Biochemist: How does a small protein grip a surface crowded with lysines and carboxylates, which are already well served by water? That is the problem posed by this helix and its neighboring loops on molluscan peroxiredoxin-5.

The target sequence is: MPIEVGQDLPVVDLFEGTPDKKVNTSEFLKGKVVIFGVPGAFTPTCSKDHVPGFLKSVEAIKLKDVKTVVCVSVNDPFVMAAWGKSLDPSGSIQFLADTTGAFARALDLTVDLTAVLGNVRSKRYALVVENGKIKGINVEPDGTGLTCSRGADILKLL

The starting minibinder, 78 residues long, is: GYNVDLPEFLRVIREVLARFFRRNYGIDRPDIRMRFELFEDGEIRAVVRAVGRGRRFDFALSLELFYELYQEYLRENQ

A model of the two together, with the target as the first chain:
Amino acid sequence: MPIEVGQDLPVVDLFEGTPDKKVNTSEFLKGKVVIFGVPGAFTPTCSKDHVPGFLKSVEAIKLKDVKTVVCVSVNDPFVMAAWGKSLDPSGSIQFLADTTGAFARALDLTVDLTAVLGNVRSKRYALVVENGKIKGINVEPDGTGLTCSRGADILKLL
Amino acid sequence: GYNVDLPEFLRVIREVLARFFRRNYGIDRPDIRMRFELFEDGEIRAVVRAVGRGRRFDFALSLELFYELYQEYLRENQ
């Protein structure tokens, strides 16, 4: 049962920079937040297209009263920090590690990439969260493609 | 479709963007340059470059969003 519009944002721990810096998703329950999930840091589509596309849209998104734009991936927080710094030195997007996959599982948006990436990962998606409720969602139908979950696409839901 | 005085509209939008950069990035007096461009999908957008405190921001805003921001400013500053 994948997450749907009208449901509550799952409350789990994510990690920023190091394993001891928790960012619990309860921090995203007030106001408007955009969250996008990717199958893996440093992978080609995520690095060359999805994140750069979000960076092109992030100011427009924030001007629509979005307080933060978050990228989540099933990776450790050291990898997420290095990846985020390499793509977004200005810090326009918050890069958070779903270290154990707990967020992807709570959303029911997992994809088994063990054969190519070594573990179960997140499907590619973009969400609008408003006051803790899912107000918009685009999930890639094949789980890993990039057809509907771009920053430009999520702007249409705002 | 927008019924605005263009010089006043642009002045307001520069103020709105200045407040945005102060609030979101701590940049008090960004150098903001804007131009309108026709994009491949047939839509005209404002292409914005903002520079301040050693940081550069490049983005495009729809005319619809620009108009929404203008209207919000007018409501707040009457």

Structural biologist: A binder has to repay those groups for the water they lose, and cover whatever nonpolar surface it can reach. Every structure here is predicted, and every verdict on binding is computed from those structures rather than measured.

Biochemist: The first trial puts E68→D/L69→D into the binder's second helix. What happens?

Structural biologist: It comes out behind the start in the prediction. Both side chains shorten and a nonpolar one becomes charged, but neither design can be placed reliably on the target, so contacts offer no explanation. The start remains the incumbent, the design that each trial builds on and is compared with.

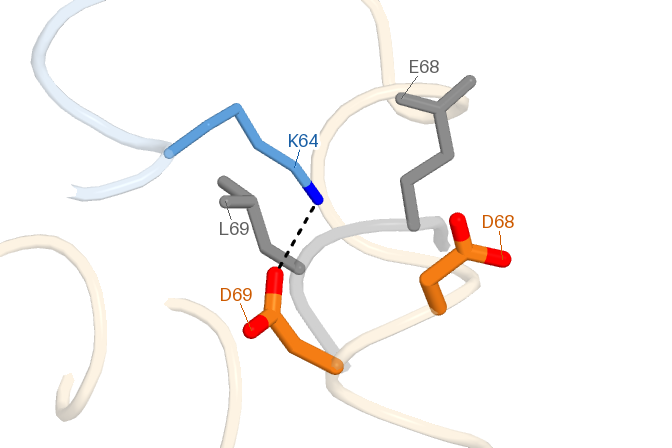
E68→D/L69→D near target K64, with the old binder laid onto the new pose, old side chains in gray, new ones in orange and the target in blue. Throughout, dashed lines are the polar contacts of just the one model drawn; the discussion ignores those that don't recur across predictions.

Biochemist: What about R56→V/A60→I, in the third strand?

Structural biologist: The modelled interaction gets much stronger, and this becomes the incumbent. A well-defined pose appears, with the binder's V56 backbone hydrogen bonding to target S90, and I60 bonding backbone to backbone with target K56. Beta-branched residues favor strands, so they may hold the main chain ready for these bonds. Removing an arginine may also ease repulsion from the target's lysines. Neither replacement can be credited alone.

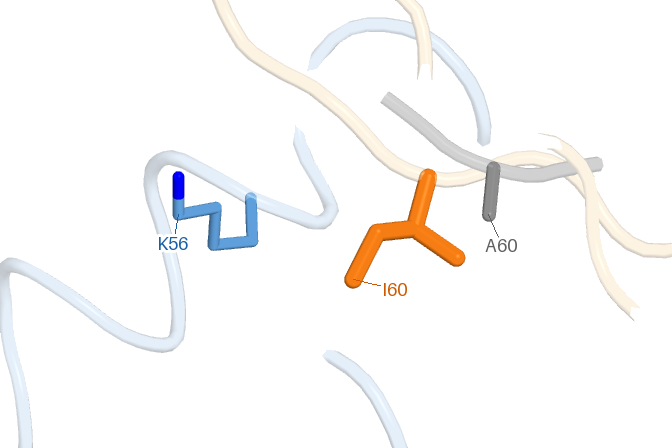
A60→I beside target K56.

Biochemist: How does N24→Q/D58→Y fare?

Structural biologist: It underperforms in silico. In the first helix, Q24 rests against target K62, which the shorter asparagine only grazes. Binder position 58 stays at the margin of target L55 and K56. Target L63 also trades its contact with binder L65 for one with L17. These shifts don't clearly explain the decline.

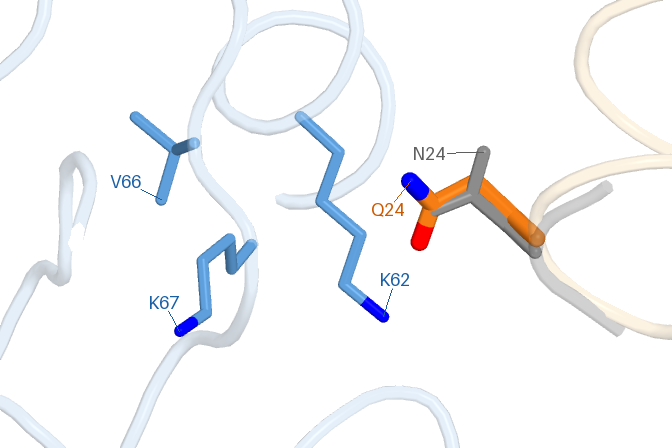
N24→Q with target K62, V66 and K67.

Biochemist: And F20→W/Y25→D, both in the first helix?

Structural biologist: The predicted effect is strongly negative, and the pose becomes uncertain. In the incumbent, F20 lies against target E59, K62 and L63, while Y25 hydrogen bonds to that same glutamate and lysine. Tryptophan may be too bulky, and aspartate offers a short, negative side chain near a negative partner. Either could be responsible.

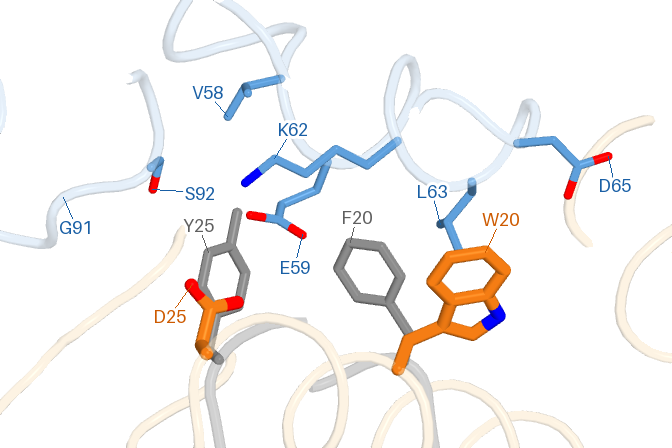
F20→W/Y25→D among target residues including E59, K62, L63 and S92.

Biochemist: What does L17→F/E68→L do?

Structural biologist: It comes out far behind in the prediction, with no dependable placement. The incumbent's L17 only brushes target L63, but its E68 forms a salt bridge with target K64, which leucine cannot make. Losing that charge pair is a plausible cause, though the larger ring at 17 could also disturb the binder's packing.

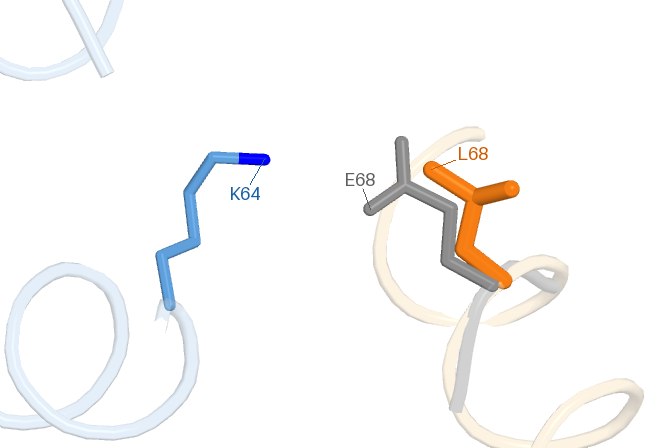
E68→L near target K64, with the variant laid onto the earlier design's pose.

Biochemist: Suppose the replacements are Y25→Q/V56→Q.

Structural biologist: That pair is computed to be highly unfavorable, and again the pose is unresolved. Glutamine can hydrogen bond, but may lack the reach and rigidity that bring Y25 to target E59 and K62. Binder V56 bonds to target S90 through its backbone, so any harm from changing that side chain is probably indirect.

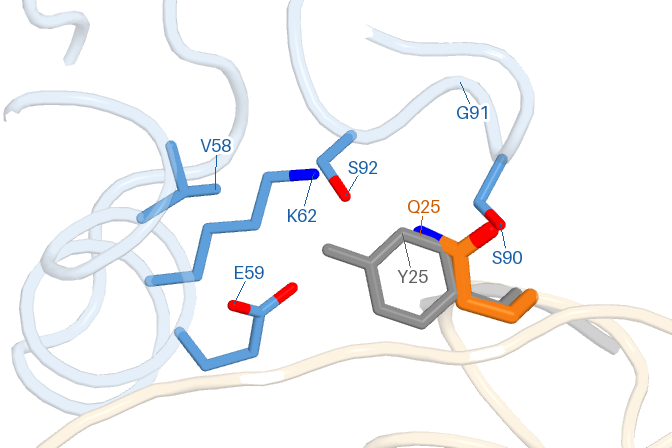
Y25→Q near target E59, K62 and S92, with the variant laid onto the earlier design's pose.

Biochemist: What about F20→H on its own?

Structural biologist: It outperforms the incumbent in silico and is carried forward. Histidine keeps phenylalanine's contacts with target K62 and L63, and turns simple contact with target E59 into a hydrogen bond. Binder F21 and Y25 now also pack against that glutamate. A compact polar ring seems to suit a spot where a carboxylate adjoins a leucine.

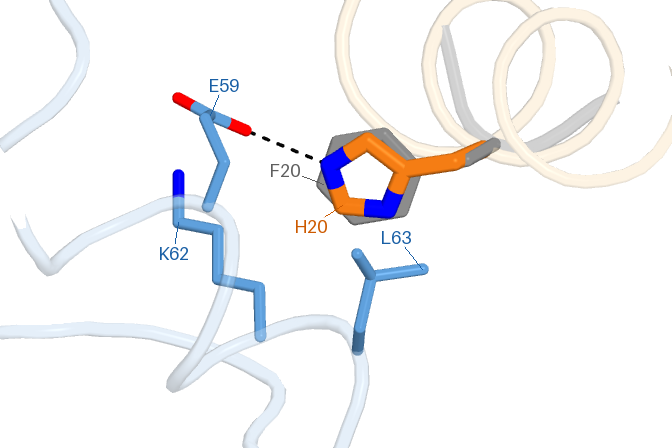
F20→H with target E59, K62 and L63.

Biochemist: With that histidine in place, what follows from Y25→L?

Structural biologist: The modelled interaction gets much weaker. Tyrosine hydrogen bonds to target E59 and K62 and lies against target E59 and S92, whereas leucine scarcely reaches the two charged residues. Shorter and without a hydroxyl, it suggests that hydrophobicity alone is insufficient here.

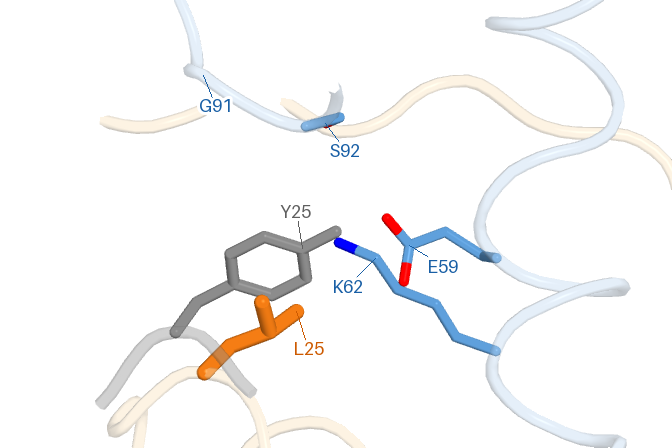
Y25→L with target E59, K62, G91 and S92.

Biochemist: And Y25→S?

Structural biologist: The predicted effect is negative, though less severe than with leucine. Serine makes no consistent contact with the target, so a hydroxyl apparently needs tyrosine's long ring to deliver it. The contacts don't explain why serine costs less than leucine.

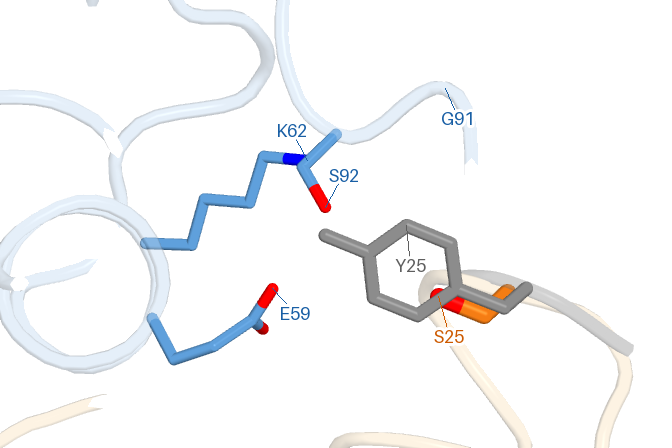
Y25→S with target E59, K62, G91 and S92.

Biochemist: Back in the third strand, how does R55→E/F59→A compare?

Structural biologist: It comes out behind in the prediction. Binder R55 rests on target S90 and hydrogen bonds to its backbone, and glutamate still touches and bonds to that serine. Alanine keeps phenylalanine's contact with target E59 but loses target K56. Binder I60 also loses its bond and packing with that lysine, although binder L17 gains contact with target L63. The ring may help seat the strand, but the charge reversal could contribute too.

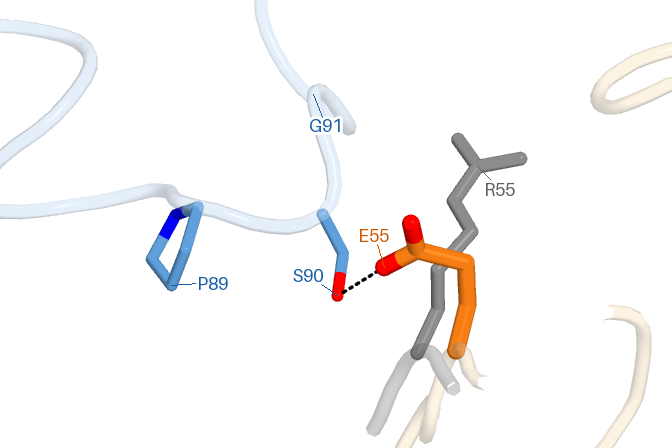
R55→E beside target P89, S90 and G91.

Biochemist: What comes of F66→M/E72→R, in the second helix?

Structural biologist: This trial is computed to be favorable and supplies the new incumbent. Where E72 has no lasting partner on the target, the longer, positive R72 forms a salt bridge with target D65. Neither residue at binder position 66 makes steady contact, and binder L61 loses touch with target L63. The bridge is an appealing explanation, but it isn't tested apart from the methionine.

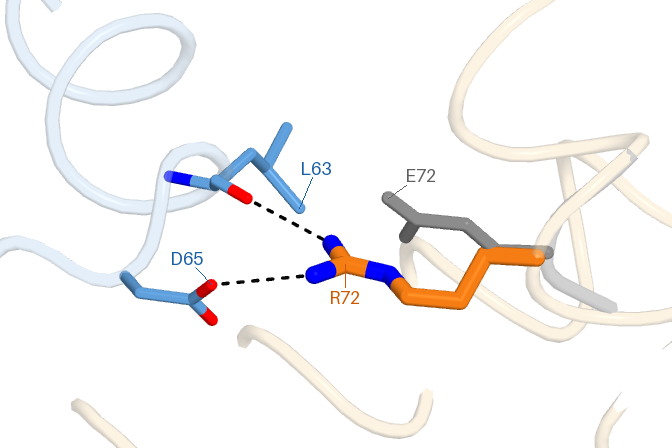
E72→R with target L63 and D65.

Biochemist: How about R55→T/F59→H?

Structural biologist: It underperforms by a wide margin in silico. Threonine hardly reaches target S90 and lacks arginine's bond to it, while histidine touches target E59 but no longer K56. Binder V56 loses its backbone bond to the serine and I60 its packing against the lysine, suggesting that the strand loosens at both ends.

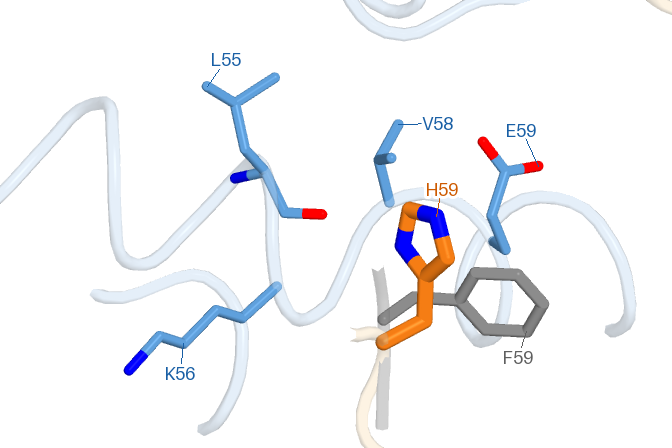
F59→H with target L55, K56, V58 and E59.

Biochemist: And N24→H/V56→E?

Structural biologist: The prediction is essentially unchanged, so the incumbent stays. Histidine settles against target K62 and K67, which asparagine only skims, and glutamate preserves valine's backbone bond to target S90. In this pairing, at least, that bond doesn't require a beta-branched side chain.

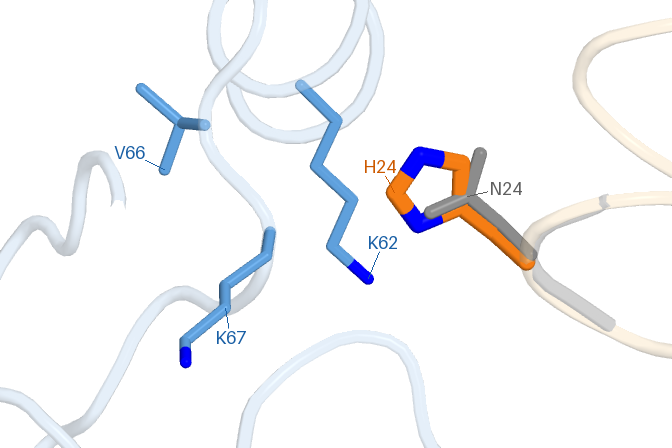
N24→H with target K62, V66 and K67.

Biochemist: What is the result of R55→A/L65→W?

Structural biologist: The modelled interaction gets weaker. Alanine still touches target S90 but gives up arginine's hydrogen bond. In the second helix, tryptophan keeps leucine's contacts with target A60 and K64, adds target L63, and bonds to the backbone of target A60. Those gains may fail to offset the lost arginine, or the bulky ring may carry its own cost.

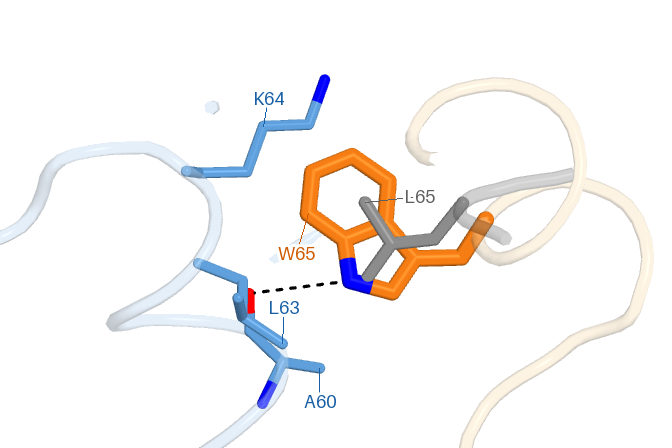
L65→W with target A60, L63 and K64.

Biochemist: Take the single replacement F57→L.

Structural biologist: Its predicted effect is negative. Both side chains sit against target S90 from the third strand, so no lost partner accounts for it. A broad, flat ring may simply cover that loop better.

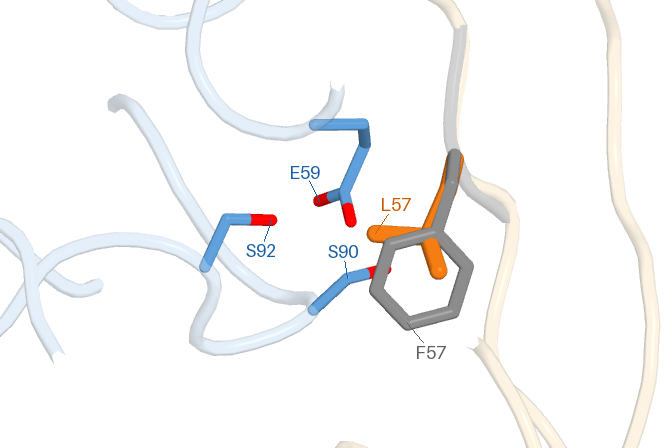
F57→L with target E59, S90 and S92.

Biochemist: Then what of F57→Y/L61→P?

Structural biologist: It comes out far behind in the prediction. Tyrosine keeps the contact with target S90 and adds a bond to its backbone, but proline loses leucine's contact with target A60. Next door, binder I60 loses both its backbone bond and its packing with target K56, while binder L17 and F59 gain contact with target L63. Proline lacks an amide hydrogen and probably distorts the strand, which leaves tyrosine's own effect unknown.

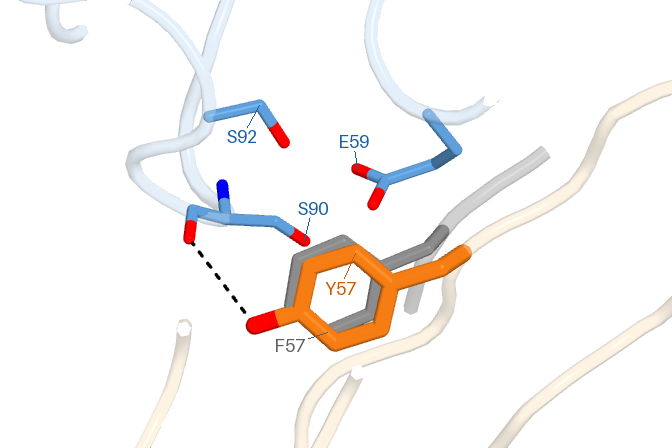
F57→Y with target E59, S90 and S92.

Biochemist: What happens with I60→Y?

Structural biologist: The predicted effect is about neutral, and isoleucine is retained. Both residues lean on target K56 and make the same backbone-to-backbone bond, consistent with a position where the main chain matters more than the exact side-chain shape.

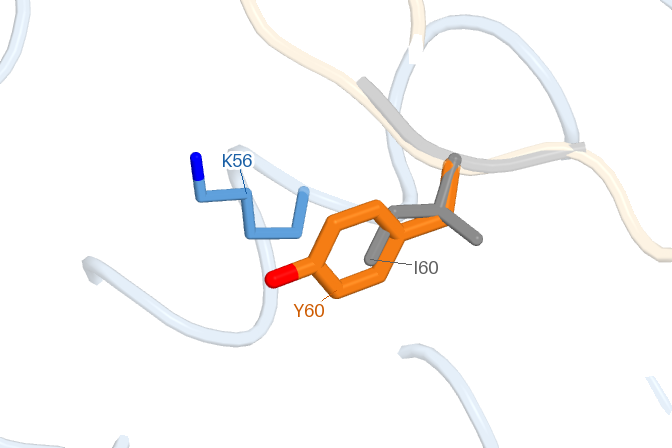
I60→Y beside target K56.

Biochemist: How does F21→W/R55→Q do?

Structural biologist: It underperforms in silico. Tryptophan touches target E59 as phenylalanine does, and glutamine reproduces arginine's packing and bond to the backbone of target S90. The contacts leave this unexplained, though added bulk or lost charge might matter.

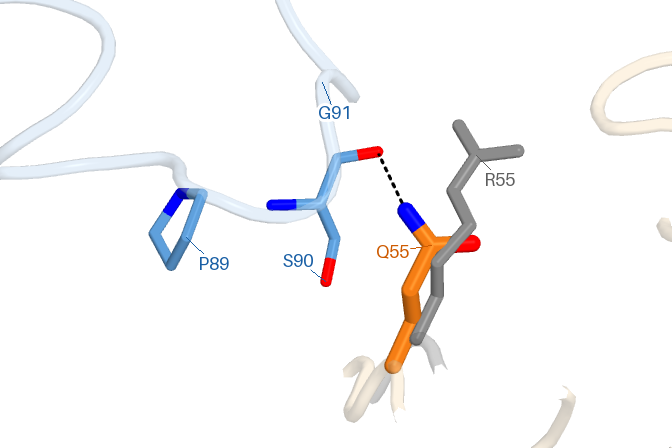
R55→Q beside target P89, S90 and G91.

Biochemist: And H20→Y/L69→W?

Structural biologist: The pair is computed to be unfavorable. Tyrosine keeps histidine's bond to target E59 and packs against target E59, K62 and L63. Tryptophan keeps leucine's contact with target L63 and adds a bond to its backbone, and binder L65 reaches that residue too. However, binder F21 parts from target E59, and R72 loses its bridge to target D65. The larger rings may be displacing useful neighbors.

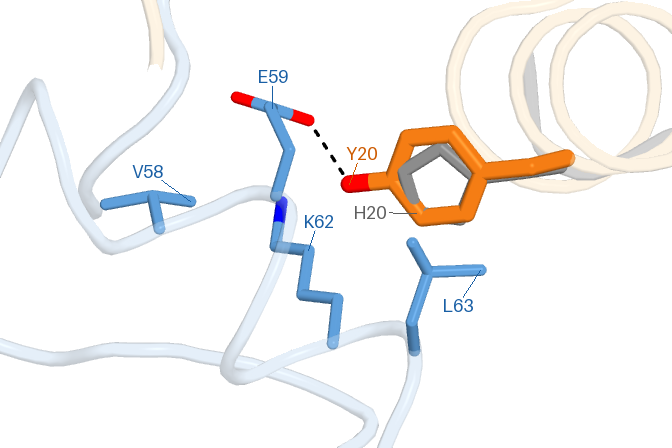
H20→Y with target V58, E59, K62 and L63.

Biochemist: Which design ranks highest overall?

Structural biologist: The one carrying F20→H/R56→V/A60→I/F66→M/E72→R. It comes out far ahead of the start in the prediction, with a confidently modelled interface.

Its sequence is: GYNVDLPEFLRVIREVLARHFRRNYGIDRPDIRMRFELFEDGEIRAVVRAVGRGRVFDFILSLELMYELYQRYLRENQ

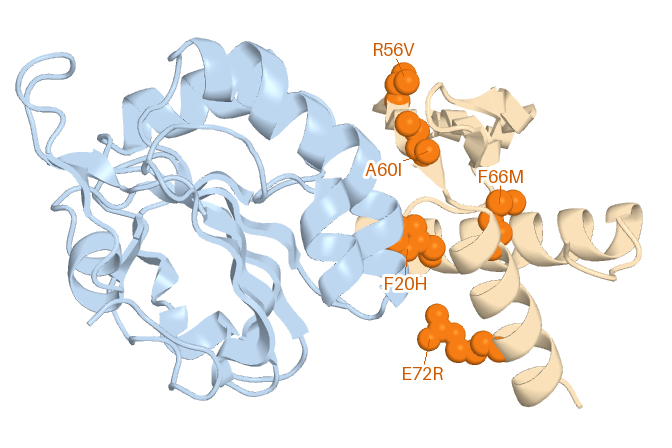
The whole final complex, with the target in pale blue, the binder in pale orange and side chains that differ from the start as orange spheres.

Biochemist: So what does this target want from a binder?

Structural biologist: The predictions favor polar rings in the first helix, facing target E59 and K62: a compact histidine at 20 and a long-reaching tyrosine at 25, with F21 packing alongside. Single replacements support both choices, as well as phenylalanine over leucine at 57.

They also favor a regular third strand, with backbone bonds from binder positions 56 and 60 to target S90 and K56. Those side chains have some freedom, while R55, F57, F59 and L61 supply a further hydrogen bond and packing. In the second helix, the favored design sets L65 and L69 against target A60 and L63, and pairs E68 and R72 with the opposite charges of target K64 and D65. Much of this rests on paired replacements, so it is less certain.

The predictions argue against shortening binder Y25, R55 or F59, putting proline in the strand, or giving up the salt bridges. They also give no support to adding tryptophan just to gain contacts. What they favor is a side chain whose reach and polarity match its partner while leaving its neighbors in place.